Interviewer: The target is the DUF4351 domain-containing protein from Gemmatimonadota bacterium. Its sequence, possibly a single domain of the protein, is: MWERVSEIRDQVHRDGVRKGREQGLEQGRAQGRRAEGRALVGRLATRKFGAETAEQLSRVLEDIADPERLAEVADAIIDCDSDAELFARVEG
The binder is an 86-residue minibinder, and this starting design is the first reference: MSEEEEELTEEEEEERKRRMRKVFKEVIKLFPRKTRRKLEEMIDVADKSGPDSWFLVALVIKRRAERELSKEEREEIKRKFKELEE

Predicted complex (target, then binder):
Amino acid sequence: MWERVSEIRDQVHRDGVRKGREQGLEQGRAQGRRAEGRALVGRLATRKFGAETAEQLSRVLEDIADPERLAEVADAIIDCDSDAELFARVEG
Amino acid sequence: MSEEEEELTEEEEEERKRRMRKVFKEVIKLFPRKTRRKLEEMIDVADKSGPDSWFLVALVIKRRAERELSKEEREEIKRKFKELEE
Repeated sequence: MWERVSEIRDQVHRDGVRKGREQGLEQGRAQGRRAEGRALVGRLATRKFGAETAEQLSRVLEDIADPERLAEVADAIIDCDSDAELFARVEG
Repeated sequence: MSEEEEELTEEEEEERKRRMRKVFKEVIKLFPRKTRRKLEEMIDVADKSGPDSWFLVALVIKRRAERELSKEEREEIKRKFKELEE
């Protein structure tokens, strides 16, 4: 990820590539990061707490666009020992 | 740009994933064992996910480093992640 996509994008930026197209590509990359972030959170929750908990969590996450918020949720999943604790941290 | 320039071959993608996994696993060695094991689990899941998943893992590592690691250790993490970009 970082080397293939990030490295190419950094070099293109340094070469003065078209601003308008770069803004569109950055927005697309941000949306992709959010979608894959939610998918990662879902997989973590499934592995640790099971599919039912992961589905419940996905409903809570549906409106979350902020990557720092998603990181907070992922952090909570790996920290918590129960789904009750998880939801207290995520929703609280 | 062409789709070919933005997409690597399957072999090239696997090599970049291996380098990413290796650097992330090196970075988490700086954490206490309990945290390291938890982050390793996340890395294993990210390795089986799309490449943008690593961005979220990096954010989690940053949050944990701010809470658990020294300034010097946080700078080492930044250096290792920058090596991936170079």
Every structure and binding effect discussed here is a computational prediction, not a laboratory measurement. The first variant carries four mutations in the binder: Glu6 to Val, Glu13 to Lys, Arg16 to Lys and Lys38 to Leu. Characterise its predicted binding outcome.

Designer: In the reference, the first three residues sit on helix 1 without steady target contact. Lys38, on helix 2, lies against the target's Ile78 and forms a salt bridge with its Asp79. Predicted outcome: unchanged binding, so the reference stays. Leu38 gives up the salt bridge but rests on the target's Leu44, Lys48 and Ile78, while Lys16 gains a salt bridge with the target's Asp15. New greasy contact may offset the lost charge pairing.

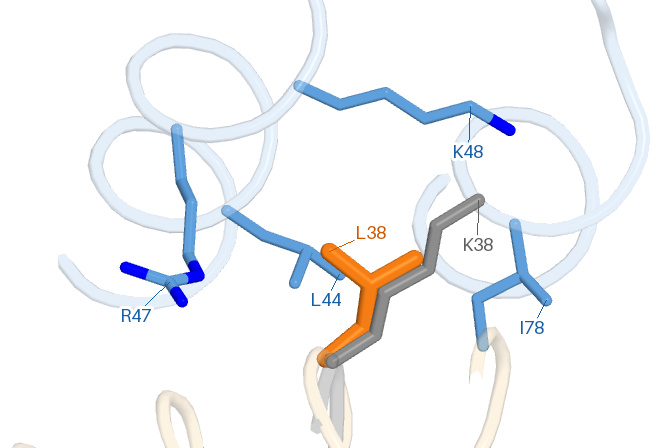
Binder Lys38 to Leu, old side chain gray and new one orange, near target residues Leu44, Arg47, Lys48 and Ile78 in blue, with the old binder laid onto the new pose. Only one of the repeated predictions is pictured each time, with dashes for its possible hydrogen bonds; only those that persist from model to model count as bonds in the text.

Interviewer: Next, Glu13 to Tyr on helix 1 and Pro51 to Met at the start of helix 3. Relative to the reference, would these mutations be expected to raise or lower binding?

Designer: Glu13 has no steady partner, and Pro51 only grazes the target's Glu36. The prediction is neither: binding most likely stays unchanged, and the reference is kept. Neither Tyr13 nor Met51 finds a lasting contact. Larger side chains probably add little where they don't reach the target.

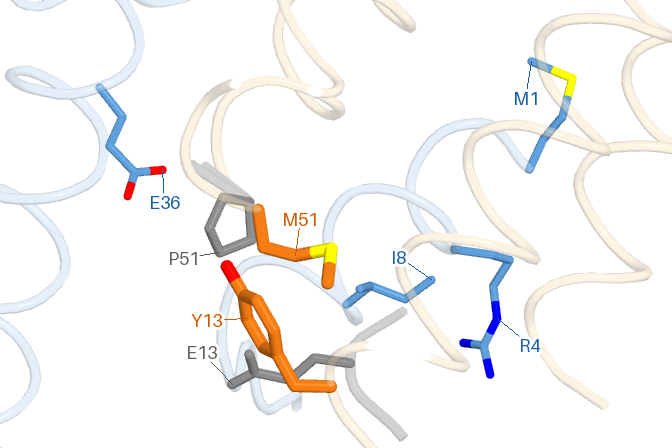
Binder Pro51 to Met and Glu13 to Tyr, with target residues Met1, Arg4, Ile8 and Glu36.

Interviewer: Now three mutations on helix 3: Asp52 to Tyr, Ser53 to Ala and Val60 to Thr. Is this variant a worse predicted binder than the reference?

Designer: Asp52 lies against the target's Arg33 and Glu36, with its backbone hydrogen-bonded to Glu36 and its negative charge uncomfortably near that residue's. Ser53 also makes a backbone hydrogen bond to Glu36 and touches Leu40. Val60 nestles against Ala71 and Asp75. Yes, it is predicted to bind worse, and the reference stands. Tyr52 spreads onto the target's Gly37 and Pro67, and both backbone hydrogen bonds survive, but Thr60 makes only glancing contacts. Swapping a greasy side chain for a more polar one may be the cost, though this variant alone can't separate the three.

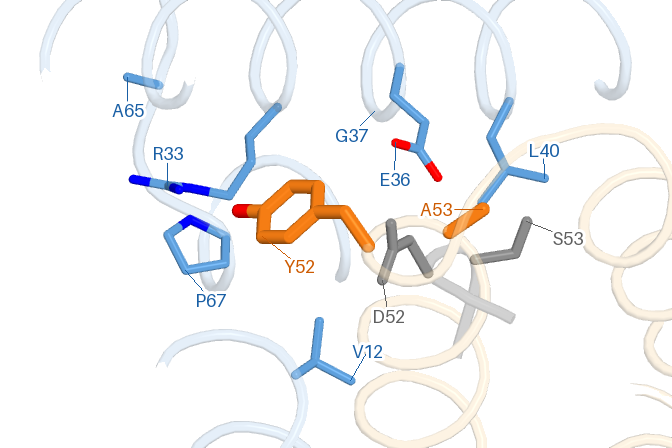
Binder Asp52 to Tyr and Ser53 to Ala, with target residues Val12, Arg33, Glu36, Gly37, Leu40, Ala65 and Pro67.

Interviewer: Imagine a version that differs from the reference only by Glu13 to Asp, Val45 to Ser and Phe55 to Arg. How would its predicted affinity compare?

Designer: Glu13 touches nothing steadily. Val45, on helix 2, is buried among the target's Leu40, Arg43, Leu44 and Arg47, while Phe55, on helix 3, covers Arg33. The variant has lower predicted affinity than the reference, which is retained. Ser45 keeps Leu44 and hydrogen-bonds to Arg47, but loses its other contacts. Arg55 brings a positive charge close to the target's Arg33. Lost greasy contact and charge repulsion are both plausible causes, and the variant doesn't divide the blame.

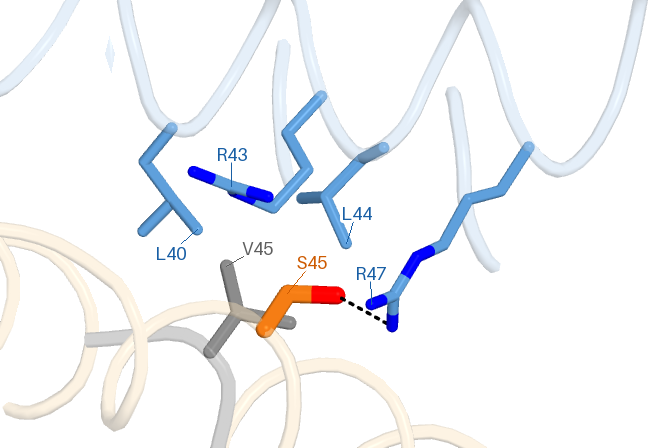
Binder Val45 to Ser, with target residues Leu40, Arg43, Leu44 and Arg47.

Interviewer: Two helix 2 mutations follow: Leu39 to Ile and Asp44 to Pro. Characterise the predicted outcome.

Designer: Leu39 skims the target's Ile78, and Asp44 has only a slight touch on Arg47. Unchanged binding is predicted, with no change of reference. Ile39 keeps the same faint contact, and Pro44 makes none. Leu and Ile are close in size and greasiness, which fits the first result. The proline is more surprising, since proline often disturbs helices, yet the model tolerates it here.

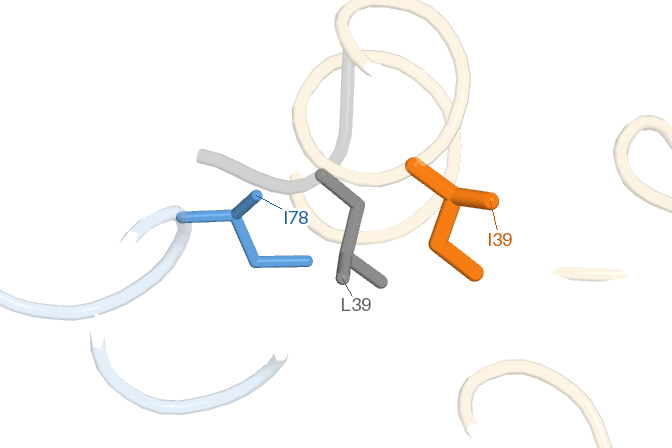
Binder Leu39 to Ile, with target residue Ile78.

Interviewer: Then Glu13 to Leu, Phe55 to Val, Val57 to Tyr and Val60 to Ala together. Relative to the reference, are they expected to raise or lower binding?

Designer: Glu13 is uninvolved. On helix 3, Phe55 covers the target's Arg33, Val57 grazes Leu40, and Val60 rests on Ala71 and Asp75. The prediction is to lower binding, by a large margin, so the reference holds. The model no longer places the binder reliably, leaving no new contacts to interpret. Two of the changes shrink greasy side chains that touch the target, which may contribute, but the four can't be untangled.

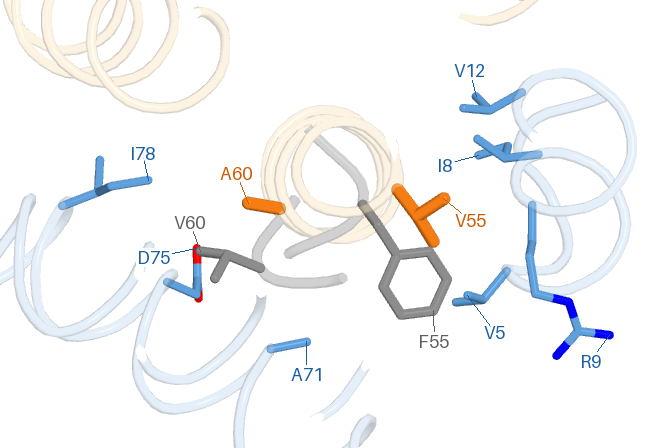
Binder Phe55 to Val and Val60 to Ala, with target residues Val5, Ile8, Arg9, Val12, Ala71, Asp75 and Ile78.

Interviewer: Asp52 to Tyr and Ser53 to Ala return, this time with Val60 left alone. Is this variant a worse predicted binder than the reference?

Designer: As before, Asp52 touches the target's Arg33 and Glu36, Ser53 touches Leu40, and both make backbone hydrogen bonds to Glu36. No, it is predicted to bind about the same, and the reference remains. Tyr52 keeps both neighbours and Ala53 keeps its backbone hydrogen bond. The comparison is instructive: adding Val60 to Thr to this pair is what turns an even result into a worse one. That points to a need for a greasy residue at 60.

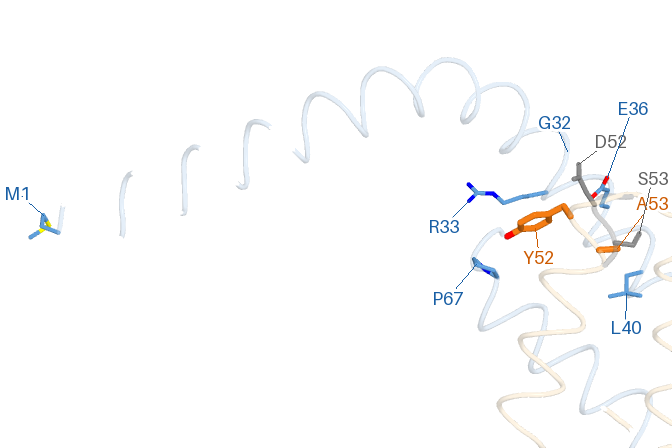
Binder Asp52 to Tyr and Ser53 to Ala, with target residues Met1, Gly32, Arg33, Glu36, Leu40 and Pro67.

Interviewer: Imagine the reference changed only by Glu13 to Lys, Leu59 to Phe, Arg63 to Gln and Glu86 to His. How would its predicted affinity compare?

Designer: Positions 13 and 86 have no steady contact. On helix 3, Leu59 sits on the target's Pro67 and Ala71, while Arg63 covers Ala71 and Glu72 and forms a salt bridge with Asp75. Lower predicted affinity is the answer, and the reference is unchanged. Phe59 actually gains the target's Val5 and Glu68, while Gln63 trades its old partners for a hydrogen bond to the backbone of Glu68. More contact clearly doesn't guarantee a better prediction; the contacts don't settle which mutation hurts.

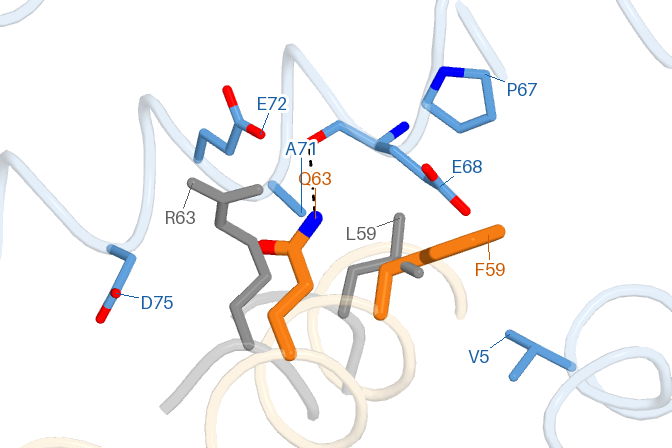
Binder Leu59 to Phe and Arg63 to Gln, with target residues Val5, Pro67, Glu68, Ala71, Glu72 and Asp75.

Interviewer: Next, Glu41 to Leu on helix 2 with Arg64 to Pro on helix 3. Characterise the predicted outcome.

Designer: Glu41 lightly touches the target's Arg47, and Arg64 forms salt bridges with Asp75 and Asp79. Severely impaired binding is predicted, so the reference stays. Leu41 gains contact with the target's Leu44 and Arg47, but Pro64 touches nothing, and neighbouring Arg63 loses its salt bridge with Asp75. A proline within helix 3 may disturb the helix, although the two mutations aren't tested apart.

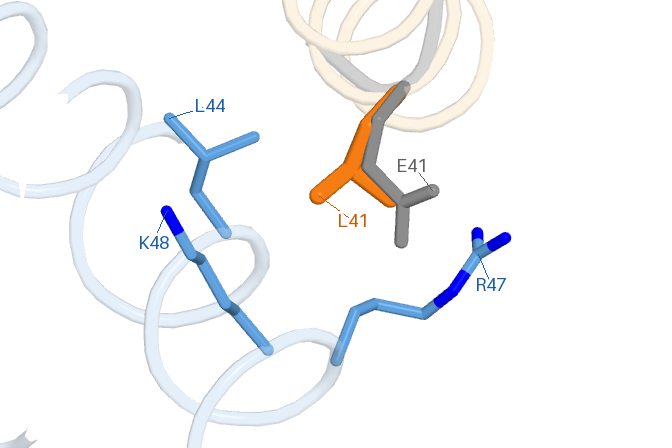
Binder Glu41 to Leu, with target residues Leu44, Arg47 and Lys48 and the old binder laid onto the new pose.

Interviewer: Leu39 to Met, Asp52 to Ala and Glu85 to Lys come next. Relative to the reference, would they be expected to raise or lower binding?

Designer: Leu39 grazes the target's Ile78, Asp52 has its familiar contacts with Arg33 and Glu36, and Glu85 on helix 4 has none. Neither, by prediction: binding stays about level, and so does the reference. Met39 still grazes Ile78, Lys85 remains free, and Ala52 keeps both neighbours and the backbone hydrogen bond. The acidic side chain at 52 therefore seems dispensable, plausibly because it faces another negative charge.

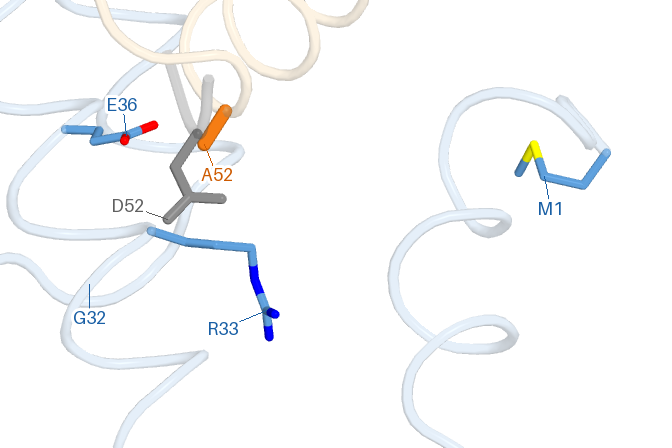
Binder Asp52 to Ala, with target residues Met1, Gly32, Arg33 and Glu36.

Interviewer: Now Leu39 to Glu and Glu41 to Gln, both on helix 2. Is this variant a worse predicted binder than the reference?

Designer: Leu39 has its slight touch on the target's Ile78, and Glu41 a similar one on Arg47. No, it is expected to bind about the same, leaving the reference in place. Glu39 loses the touch and Gln41 keeps its own. Contacts this faint probably contribute little, so even a change of charge passes.

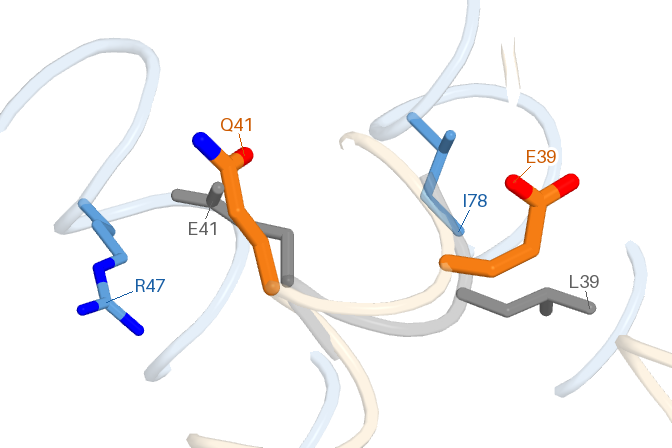
Binder Glu41 to Gln and Leu39 to Glu, with target residues Arg47 and Ile78.

Interviewer: Imagine the reference changed only by Glu7 to Ile and Glu13 to Pro. How would its predicted affinity compare?

Designer: Both residues are on helix 1, without steady target contact. Comparable affinity is predicted, and the reference continues. Ile7 and Pro13 make no steady contacts either. Their distance from the interface is the likely reason.

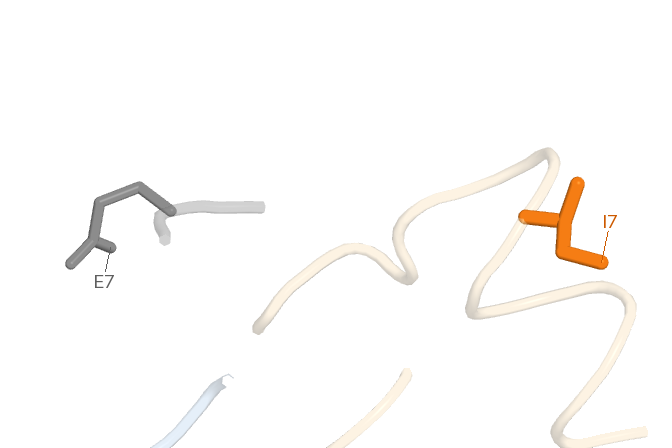
Binder Glu7 to Ile, with the old binder laid onto the new pose and no target residue close enough to be drawn.

Interviewer: Arg63 to Ile on helix 3 and Glu85 to Tyr on helix 4 follow. Characterise the predicted outcome.

Designer: Arg63 covers the target's Ala71 and Glu72 and pairs with Asp75; Glu85 is unengaged. The prediction is unchanged binding, with the same reference. Ile63 keeps Ala71 and Glu72 but not the salt bridge. Tyr85 reaches the target's Glu7, Ile8 and Gln11, with a side-chain hydrogen bond to the backbone of Glu7. Those new contacts may compensate for the lost charge pair.

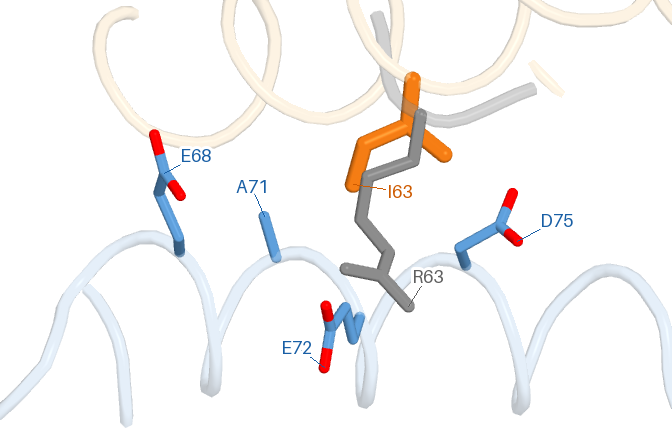
Binder Arg63 to Ile, with target residues Glu68, Ala71, Glu72 and Asp75.

Interviewer: Next come Glu6 to Pro, Ser49 to Ile and Asp52 to Tyr. Relative to the reference, are they expected to raise or lower binding?

Designer: Glu6 is uninvolved. Ser49, near the end of helix 2, hydrogen-bonds to the target's Arg43, and Asp52 touches Arg33 and Glu36. The prediction is to raise binding, and this variant becomes the new reference. Ile49 now covers the target's Glu36, Ala39, Leu40 and Arg43, while Tyr52 extends to Arg29 and Gly32. Since Tyr52 made no difference alongside Ala53 earlier, the greasy Ile49 is a likely contributor, but it isn't isolated.

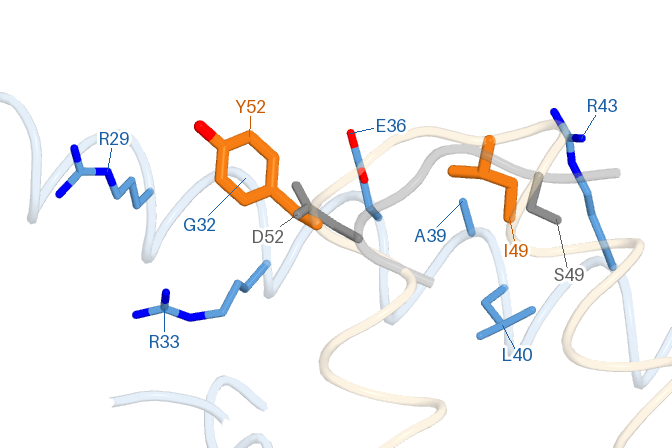
Binder Asp52 to Tyr and Ser49 to Ile, with target residues Arg29, Gly32, Arg33, Glu36, Ala39, Leu40 and Arg43.

Interviewer: From that new reference, Lys78 to Asn and Phe81 to Ile on helix 4. Is this variant a worse predicted binder than the reference?

Designer: Neither original residue has steady target contact. No, binding is predicted to be about the same, and the reference is kept. Asn78 settles on the target's Met1, and Ile81 brushes Arg4 and Val5, while Met42 loses its contact with Ile78. Small gains at the edge may simply balance losses elsewhere.

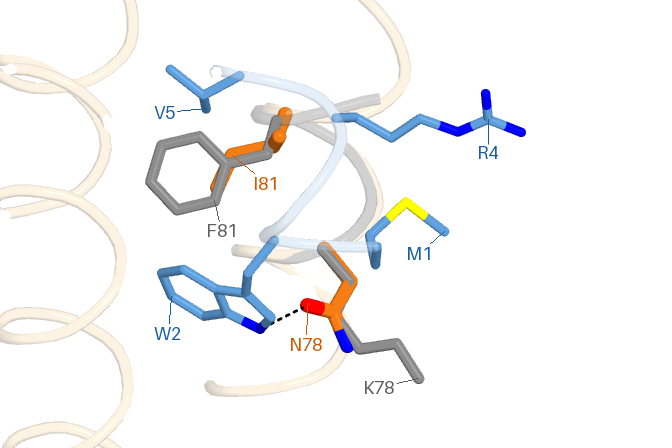
Binder Lys78 to Asn and Phe81 to Ile, with target residues Met1, Trp2, Arg4 and Val5 and the old binder laid onto the new pose.

Interviewer: Imagine the reference changed only by Gly50 to Asn, in the loop before helix 3, and Ala58 to Phe, on that helix. How would its predicted affinity compare?

Designer: Gly50 slightly touches the target's Glu36, and Ala58 has no steady contact. Lower affinity is predicted, so the reference doesn't move. Asn50 gains a side-chain hydrogen bond to the backbone of Glu36, and Phe58 reaches the target's Val5 and Ile8. Yet Ile49 loses Glu36 and Tyr52 loses Arg29. The bulk of Phe58 may force that rearrangement, but the pair isn't separated.

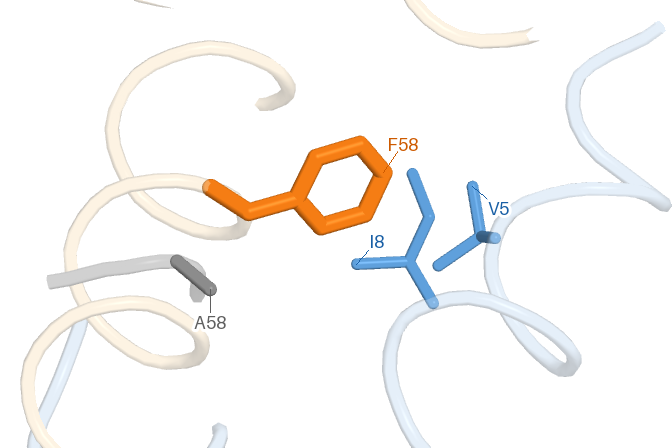
Binder Ala58 to Phe, with target residues Val5 and Ile8.

Interviewer: Now Glu7 to Asn, Pro32 to Ser, Lys48 to Glu and Ser53 to Ala. Characterise the predicted outcome.

Designer: Glu7 and Pro32 have no steady contact. Lys48, on helix 2, just touches the target's Arg43, and Ser53 lies on Glu36 with a backbone hydrogen bond. Improved binding is predicted, and this variant takes over as the reference. Glu48 forms a salt bridge with Arg43, and Ala53 keeps the backbone hydrogen bond. Replacing a positive charge with a negative one beside an arginine is the likeliest help, though four mutations arrive together.

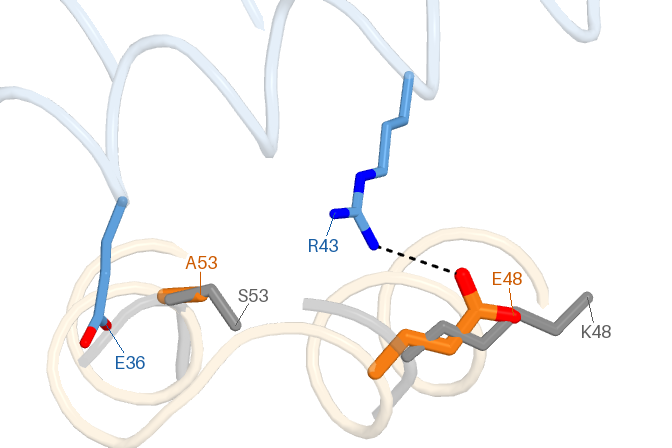
Binder Ser53 to Ala and Lys48 to Glu, with target residues Glu36 and Arg43 and the old binder laid onto the new pose.

Interviewer: On that reference, Met42 to Val and Arg64 to Val. Relative to it, would they be expected to raise or lower binding?

Designer: Met42, on helix 2, contacts the target's Leu44, Ala74 and Ile78. Arg64, on helix 3, forms salt bridges with Asp75 and Asp79. Raise it, by prediction, and the variant becomes the reference. Val42 keeps Leu44 and Ile78, Val64 barely touches Asp75, and Glu48 adds a salt bridge with Arg47. That extra charge pair may help, but the contacts don't fully explain a gain that comes with lost salt bridges.

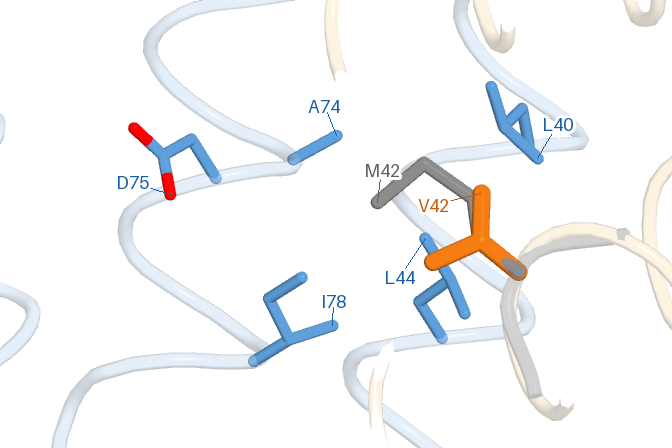
Binder Met42 to Val, with target residues Leu40, Leu44, Ala74, Asp75 and Ile78.

Interviewer: Then Leu39 to Glu and Glu48 to Ser, both on helix 2. Is this variant a worse predicted binder than the reference?

Designer: Leu39 grazes the target's Ile78, while Glu48 bridges to both Arg43 and Arg47. Yes, it is predicted to bind far worse, and the reference is retained. The model finds no dependable placement, so there are no new contacts to read. Glu39 was tolerated in the starting background, which makes the loss of Glu48's charge a reasonable suspect, not a proven cause.

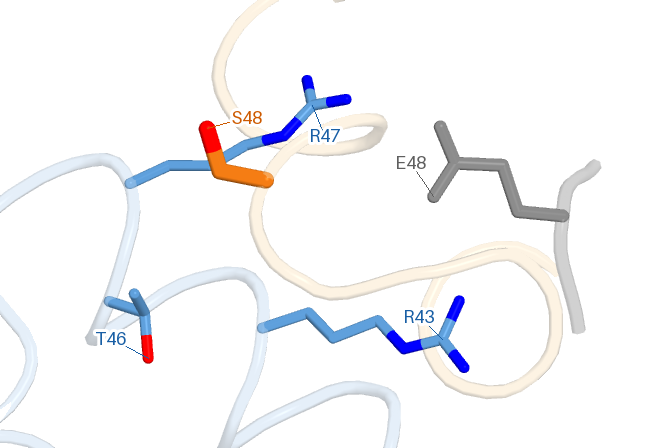
Binder Glu48 to Ser, with target residues Arg43, Thr46 and Arg47 and the variant laid onto the reference's pose.

Interviewer: Which design is the overall best, then?

Designer: The one carrying Val42 and Val64, predicted to bind far better than the starting design. Its sequence is: MSEEEPNLTEEEEEERKRRMRKVFKEVIKLFSRKTRRKLEEVIDVADEIGPYAWFLVALVIKRVAERELSKEEREEIKRKFKELEE

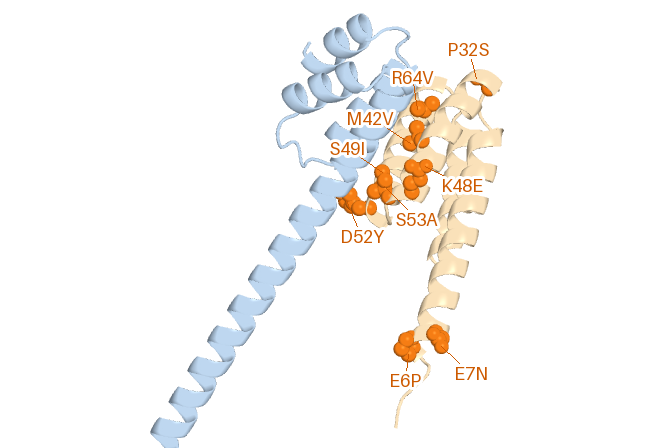
The whole final complex, target pale blue and binder pale orange, with side chains that differ from the start as orange spheres.

Interviewer: What does this target want from a binder?

Designer: The predictions favor two neighbouring helices, 2 and 3, carrying the interface. Greasy, mostly compact side chains suit positions 42, 45, 49, 56, 59 and 60, against the target's Leu40, Leu44, Pro67, Ala71 and Ile78. The clearest evidence is at 60, where Val outperforms Thr; support for Ile49 and Val42 comes from grouped mutations.

Charge should complement the target. Acidic residues at 41 and 48 face Arg43 and Arg47, with Glu48 the stronger case. Basic residues at 38, 63 and 67 face Asp75 and Asp79, although Leu38 and Ile63 each appear in variants predicted to hold level, so no single pair there looks essential. Positions 52 and 53 meet Glu36 through their backbones, and their side chains are more negotiable: Tyr or Ala serves at 52, and Ala at 53.

What to avoid, with varying confidence: a polar residue at 60, and, less certainly, Ser at 45, Arg at 55 near the target's Arg33, proline at 64, and added bulk at 58 or 59. Changes on helices 1 and 4 mostly leave the prediction level, so the effort is better spent on helices 2 and 3.